# Nanobody design against an ArsR-type helix-turn-helix protein

The target is an HTH arsR-type domain-containing protein from Actinomycetota.

Target sequence: MTCCRPAVRELSAEQAEAHAAVLKALADPMRLRLLSHLAAQDCAAVCSCDLVDRLGISQPTVSHHIKRLVDAGLVTREKRGRWAHYTVVPEAFAPLREVLSFG

Starting nanobody, numbered sequentially along the chain: DVQLVESGGGLVQAGGSLRLSCAASGFTVSKHNMYWGRQAPGKGREWVSGILPRGSIAYYASSVKGRFTISRDNAKNTLYLQMNNLKPEDTALYYCATEVPDDDDDGDEWLYWGQGTQVTVSS

Predicted structure:
């Protein structure tokens, strides 16, 4: 077993900044709960009203957290009529898994 | 006025290559998350690849990883998808997408899709 065998090449400063921005979007208990709830819906689009009810937080709070996830490319937001629908982008997590692969 | 115009599709033999372009106007490609999606006949739309504005972070669906490469040309404000070793199951209408602001809300950005370009891979 090898403790620190890098799975990927060394990150440039630019790459490190980009990955750090995505990790900062994930570094929040509420955003992790939002992501887990969205993932538990079998990748179906989820209405903002459901998130308010399930997580016990206000609509503006949901909107704030979702914006952080959308900006990071981890969640997409579509307008369907007057309702927002959110979908996780599972493929967007693959680069993070590679960077965090210490083993 | 945001526009995304895809081009470069066509008919190609299995094992061949195509390069798709997405010409963007109304925003700066290098400052936005940019995506490629596709929709095969009778199927829902699926994500193919995406690229983040910071650094060179790109991601791919497992079905295309190693064969497709997303890139952008900041001077031309254009997103690309280089598709190599094409297979019949890659046949689909290919779209580019980004999040853009709604006219009525400075803080909210919404997914916007282009019209698409058809890729057909014959066996």
């Amino acid at each position: 077993m090898t403790c620190c065998r890098p799975a990927v090449r060394e990150l440039s400063a630019e790459q490190a900044e980009a990955h750090a921005a995505v990790l900062k979007a994930l570094a929040d208990p509420m955003r992790l709960r939002l992501l887990s709830h969205l993932a538990a819906q079998d990748c179906a689009a989820v209405c903002s009203c459901d998130l308010v009810d399930r997580l016990g937080i206000s609509q503006p709070t949901v909107s704030h957290h979702i914006k952080r996830l959308v900006d990071a490319g981890l969640v997409t937001r579509e307008k369907r009529g007057r309702w927002a629908h959110y979908t996780v982008v599972p493929e967007a997590f693959a680069p993070l898994r590679e960077v965090l692969s210490f083993g | 006025d945001v526009q995304l115009v895809e081009s470069g599709g066509g008919l190609v033999q299995a094992g061949g290559s195509l390069r798709l372009s997405c010409a963007a106007s109304g925003f700066t490609v290098s400052k936005h998350n940019m995506y490629w999606g596709r929709q095969a006949p009778g199927k829902g739309r699926e994500w193919v690849s995406g690229i983040l504005p910071r650094g060179s972070i790109a991601y791919y669906a497992s079905s295309v990883k190693g064969r497709f490469t997303i890139s952008r040309d900041n001077a031309k404000n254009t997103l690309y998808l280089q598709m190599n070793n094409l297979k019949p199951e890659d046949t689909a209408l290919y779209y580019c997408a980004t999040e853009v602001p709604d006219d009525d809300d400075d803080g909210d950005e919404w997914l916007y899709w282009g019209q698409g370009t058809q890729v057909t891979v014959s066996s």

All structures and binding changes here are a model's predictions, not measurements.

## The binder's CDR loops and the target strand

Problem: Binder D108 in CDR3 forms a salt bridge with target R77, W110 lies against target R77, E78, K79 and A84, and A58 in CDR2 grazes target P95. What do A58T, D108Q and W110T do?

Solution: They are predicted to be neutral, so the starting design remains the parent until a variant beats it. Q108 still rests on target R77, T110 hydrogen-bonds to the target K79 backbone, and binder D102 gains a salt bridge to R77, perhaps offsetting the lost contacts.

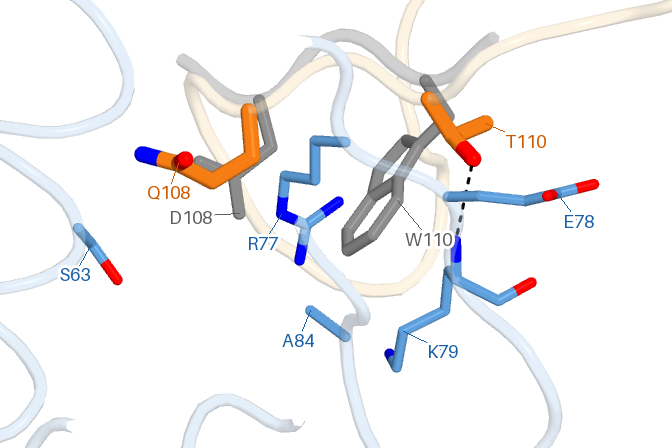
W110T and D108Q, with old side chains in gray, new ones in orange, and target residues including R77 and K79 in blue. Each close-up shows one of several predicted models, with close polar atoms joined by dashes; the discussion ignores those that don't recur across predictions.

Problem: Binder N33 in CDR1 hydrogen-bonds to the backbone of target V70 and D71, and binder E99 in CDR3 touches V70. How do N33R, A58S and E99F fare?

Solution: Predicted binding is far weaker, with no reliable pose. Bulkier arginine and phenylalanine may crowd this target helix.

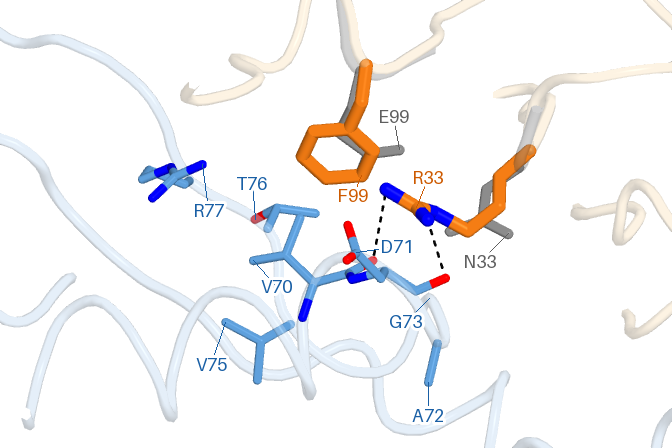
N33R and E99F beside target V70 and D71.

Problem: Binder L111 in CDR3 contacts T76 and E78 on a target strand and pairs backbones with R77. Binder G107 has no lasting partner. What follows from N33G, G107E and L111Q?

Solution: The variant greatly underperforms in silico and cannot be placed confidently. Losing either the asparagine's hydrogen bonds or the leucine's nonpolar packing could be responsible.

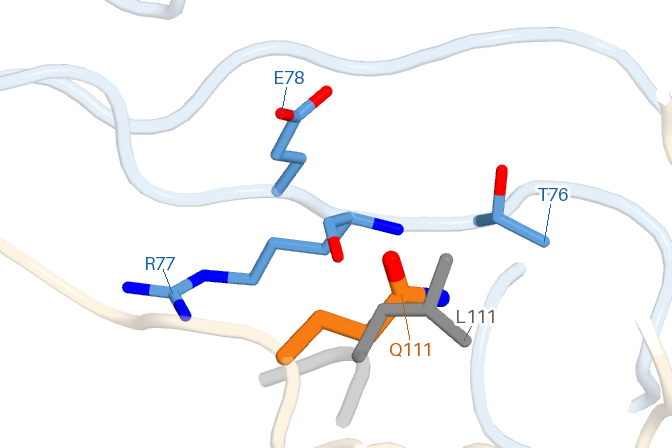
L111Q with target T76, R77 and E78.

Problem: Binder E109 sits near the like-charged target D71, while its backbone hydrogen-bonds to target R77. What happens with D108G, E109P and L111T?

Solution: The variant is predicted to bind worse. No dependable structure shows why, though the shorter threonine may cover the strand less well than leucine.

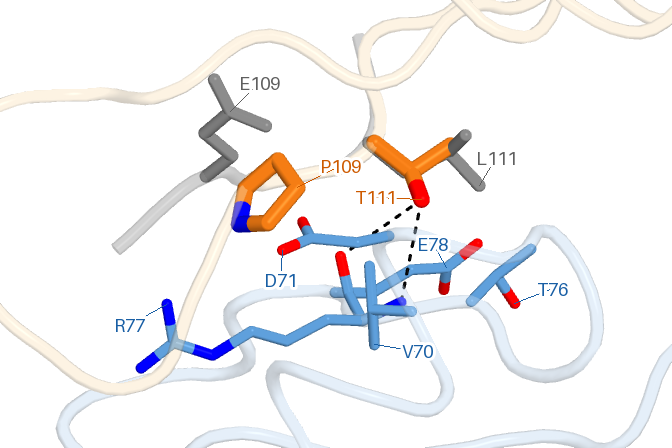
L111T and E109P near target V70, D71 and T76 to E78.

## CDR2 and CDR3

Problem: In CDR2, binder Y59 rests on target V89, E91, A92 and P95, while G55 makes no consistent contact. How do G55R, A58F and Y59K compare with the parent?

Solution: They are predicted to be strongly deleterious, and the pose is uncertain. Flexible, charged lysine may be a poor substitute for a ring on this largely nonpolar patch.

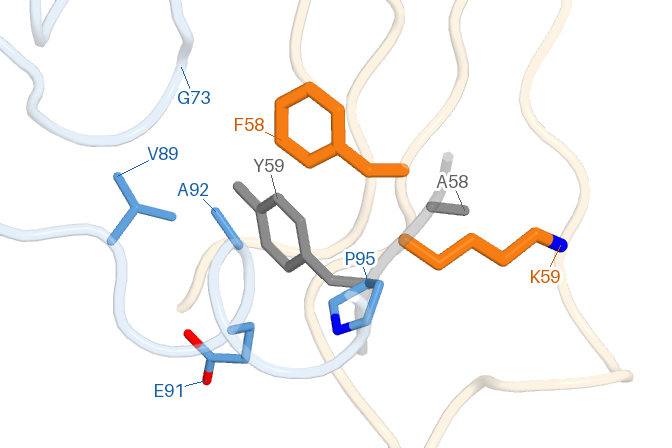
Y59K and A58F with target V89, E91, A92 and P95.

Problem: Binder R54, like G55, lacks a steady partner, whereas L111 lies on the target strand. What do R54K, G55L and L111S do?

Solution: The variant is much less likely to bind, by the model, and has no trustworthy pose. Small, polar serine plausibly gives up the leucine's packing, though the other replacements may contribute.

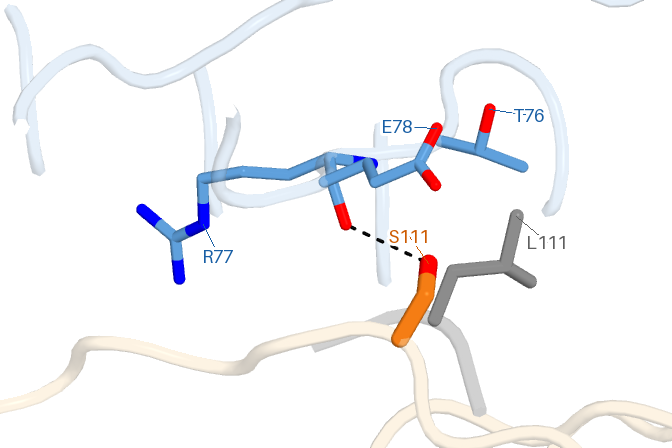
L111S beside target T76, R77 and E78.

Problem: Binder Y59 covers the patch around target A92, and W110 the strand around target K79. What comes of R54K, Y59R and W110M?

Solution: Predicted binding is much weaker, with no clear placement. Since an earlier variant tolerates losing W110, suspicion falls more on Y59R.

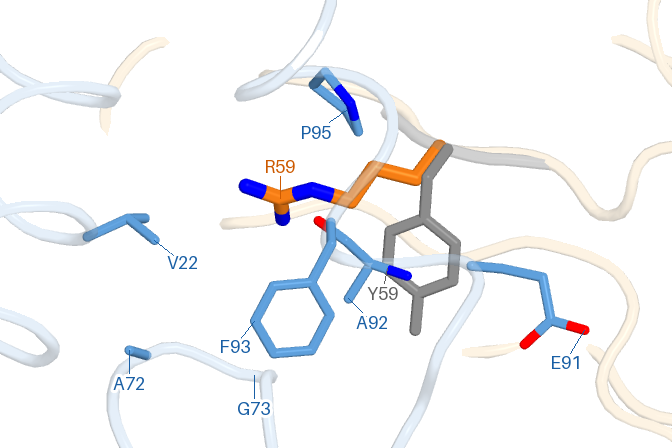
Y59R, overlaid on the parent's pose, near target E91, A92 and P95.

Problem: Of binder G55, G107 and D108, only the aspartate has a steady partner, target R77. How do G55A, G107E and D108T fare?

Solution: Predicted binding is about the same. T108 stays against target R77, A55 brushes target E14, and E107 finds no partner. The salt bridge from position 108 appears dispensable.

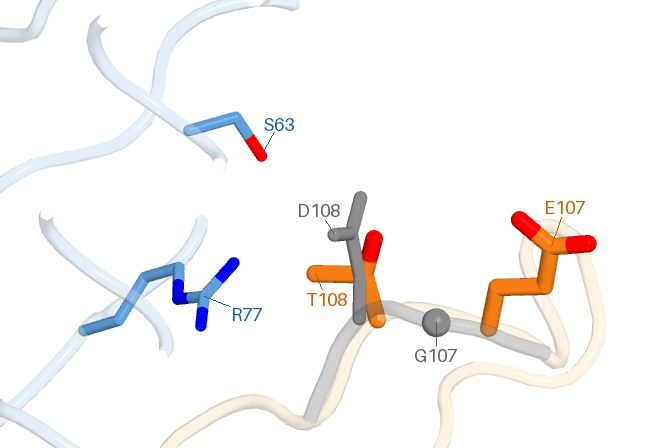
D108T and G107E with target S63 and R77.

Problem: In CDR2, binder I57 nestles against target A18, H19 and P95, and L52 skims target V22 and A72. What is the effect of L52M, I57T and D108Q?

Solution: The variant underperforms in silico. M52 reaches target G73 and Q108 hydrogen-bonds to target R77, but T57 keeps only a faint contact with target A18. Lost hydrophobic packing at 57 is the likeliest cause.

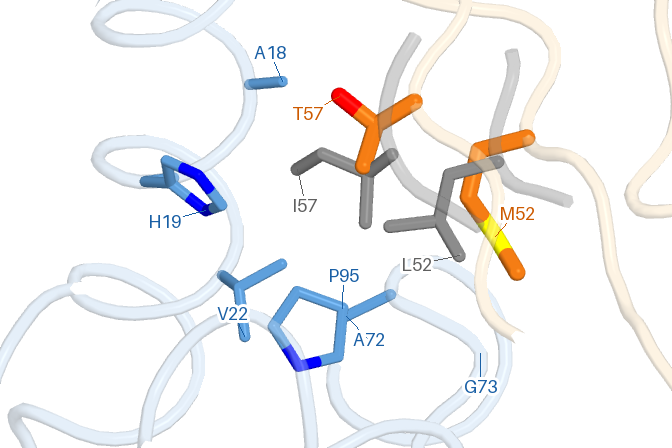
I57T and L52M near target A18, H19, G73 and P95.

Problem: Binder E109 lies close to acidic target D71, while binder R54 and G107 are unengaged. What do R54M, G107Q and E109W change?

Solution: The set is predicted to be neutral. W109 spreads over target I66, K67, V70 and R77, and binder S56 meets target Q15. Losing the backbone hydrogen bond at 109 and binder D108's packing against R77 may cancel these gains.

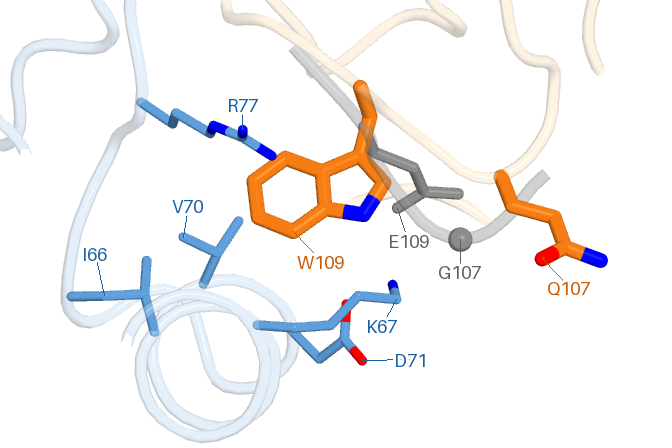
E109W and G107Q with target I66, K67, V70 and R77.

Problem: Binder I57 sits by target A18 and H19, and L111 by target T76 and E78. What results from I57F, A58S and L111Y?

Solution: The variant is predicted to bind far worse, with no convincing pose. One or both sites may lack room for an aromatic ring.

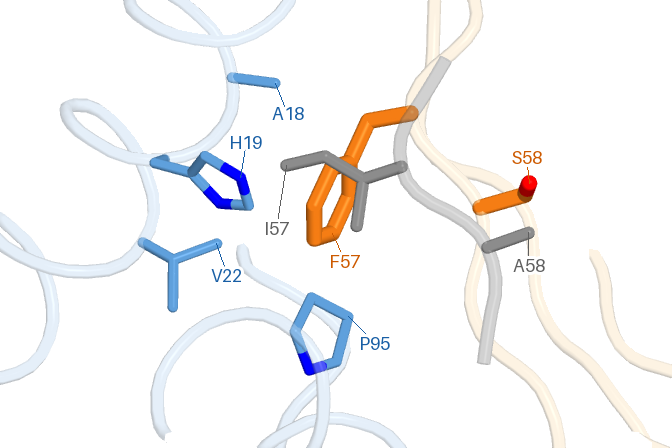
I57F and A58S beside target A18, H19 and P95.

Problem: Binder Y59 leans on target A92 and its neighbors, and L111 on the strand. How do Y59M, G107N and L111W fare?

Solution: They are predicted to be highly deleterious, leaving the placement unresolved. Methionine may not reproduce the tyrosine's flat surface, or tryptophan may overfill the leucine's site.

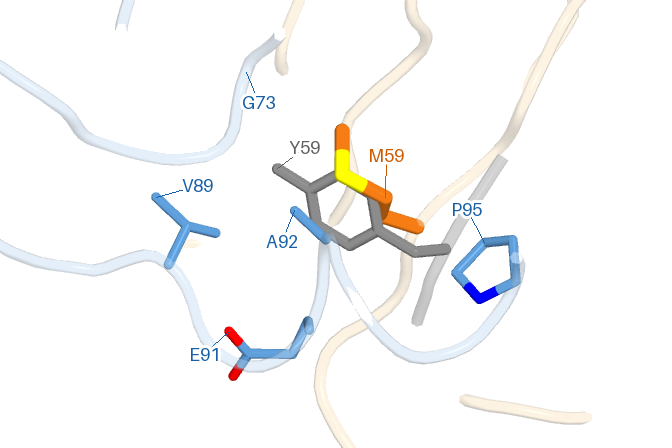
Y59M with target V89, E91, A92 and P95.

Problem: Binder D108, E109 and W110 all contact target R77, with E109 also near target D71. What happens with D108Q, E109P and W110T?

Solution: The variant far outperforms the parent in silico and takes its place. P109 settles against target K67 and V70, Q108 stays on target R77, and T110 hydrogen-bonds to R77 and touches target E78. Binder D102 and D105 gain salt bridges to R77, and binder S56 meets target E14.

Proline may stiffen the loop while removing a repulsive charge. Charge relief alone seems insufficient, given the neutral E109W variant. Proline is never tested alone, and it underperforms in silico alongside D108G and L111T, so any benefit probably depends on its neighbors.

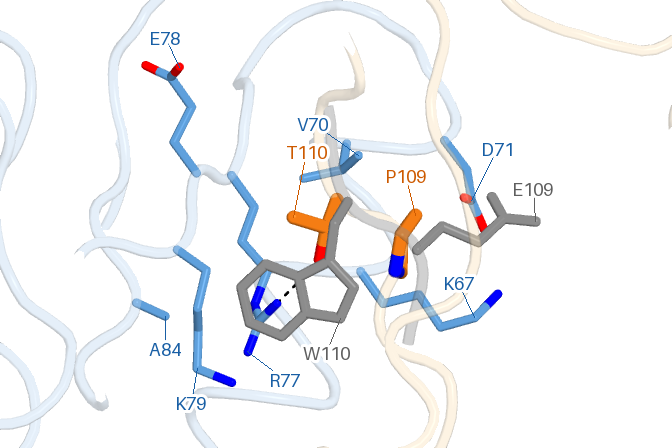
W110T and E109P near target K67, V70, D71 and R77.

## The target helices and CDR3's acidic stretch

Problem: Binder D102 forms salt bridges with target R77 and K79, and D105 with R77. Binder I57 still contacts target A18, H19 and P95. What do I57D, D102W and D105E do?

Solution: Predicted binding is far weaker. D57 hardly reaches target H19, W102 simply leans on target K79, and E105 has no stable contact. Both a charge in a nonpolar site and the lost salt bridges could matter.

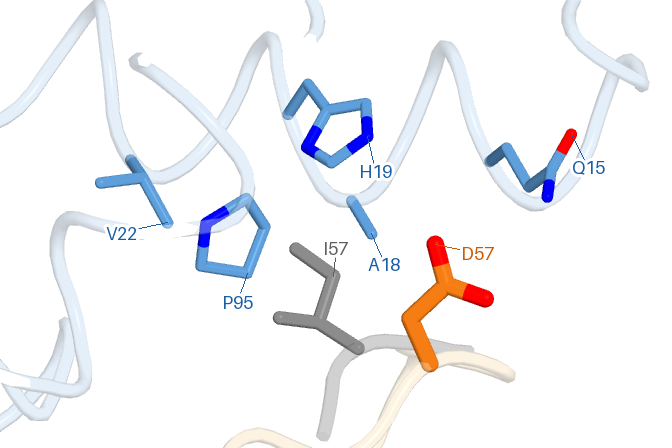
I57D with target A18, H19 and P95.

Problem: Binder Y59 covers the patch around target A92, D105 pairs with target R77, and P109 touches target K67 and V70. What about Y59I, D105Y and P109Y?

Solution: The variant is predicted to bind much worse. I59 loses target V89, Y105 disengages, and Y109 loses target V70 but gains a backbone hydrogen bond to target R77. CDR2 also sheds contacts with target E14, E17 and P95, which new contacts along the strand apparently cannot offset.

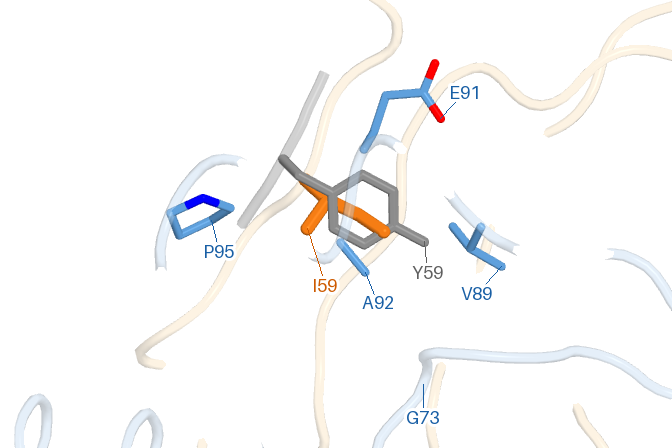
Y59I beside target V89, E91, A92 and P95.

Problem: Binder L52 grazes target V22, A72 and G73, S56 touches target E14, and E99 rests on target V70. How do L52Q, S56G and E99S fare?

Solution: They are predicted to be beneficial and are carried forward. Q52 lightly touches target A18 and V22, S99 grazes V70, and G56 has no steady partner. Binder N33 and Y35 now engage target G73, and Y35 takes over target V89 from binder Y59. N33 loses its hydrogen bond to V70, and binder D102 its salt bridge to target R77. Smaller side chains may let CDR1 settle differently, but the contacts do not clearly explain the gain.

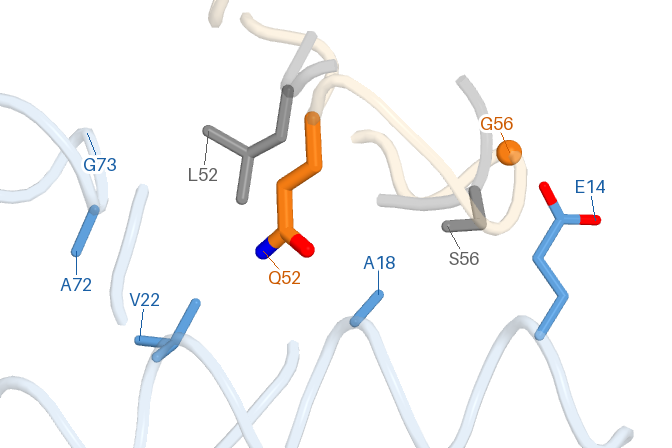
L52Q and S56G near target E14, A18, V22 and G73.

## The whole interface

The best design carries L52Q, S56G, E99S, D108Q, E109P and W110T. It is predicted to bind far better than the start, with moderate confidence in its modelled interface.

Final sequence: DVQLVESGGGLVQAGGSLRLSCAASGFTVSKHNMYWGRQAPGKGREWVSGIQPRGGIAYYASSVKGRFTISRDNAKNTLYLQMNNLKPEDTALYYCATSVPDDDDDGQPTLYWGQGTQVTVSS

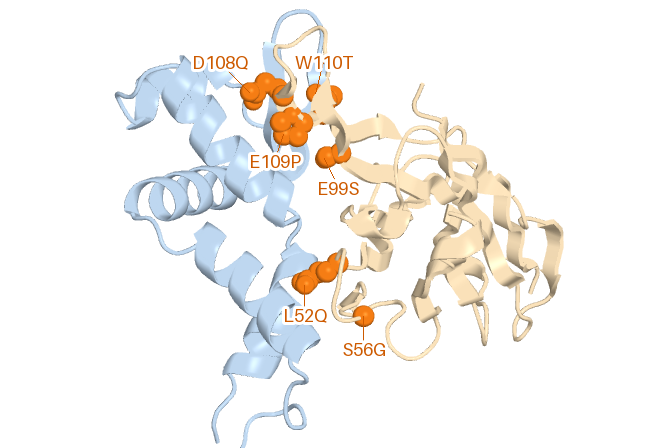
The final complex, with the target pale blue, the binder pale orange, and side chains that differ from the start as orange spheres.

Because replacements come in groups, preferences at single positions are inferences. The predictions favor medium-sized aliphatic side chains at binder I57, against target A18, H19 and P95, and at binder L111, against target T76 and E78. They also favor the ring of binder Y59 over target A92, and compact, polar N33 by the backbone of target D71. Binder Y35, W47, K65 and W113 add contacts but are never varied.

In CDR3, the predictions favor P109 against target K67 and V70, flanked by uncharged, polar Q108 and T110, with binder D102 and D105 pairing with target K79 and R77. Glutamine at 52 with small residues at 56 and 99 is favored as a set. The predictions argue against charges at 57 or 59, polar or aromatic substitutes at 57 or 111, and bulky rings in place of those two aspartates.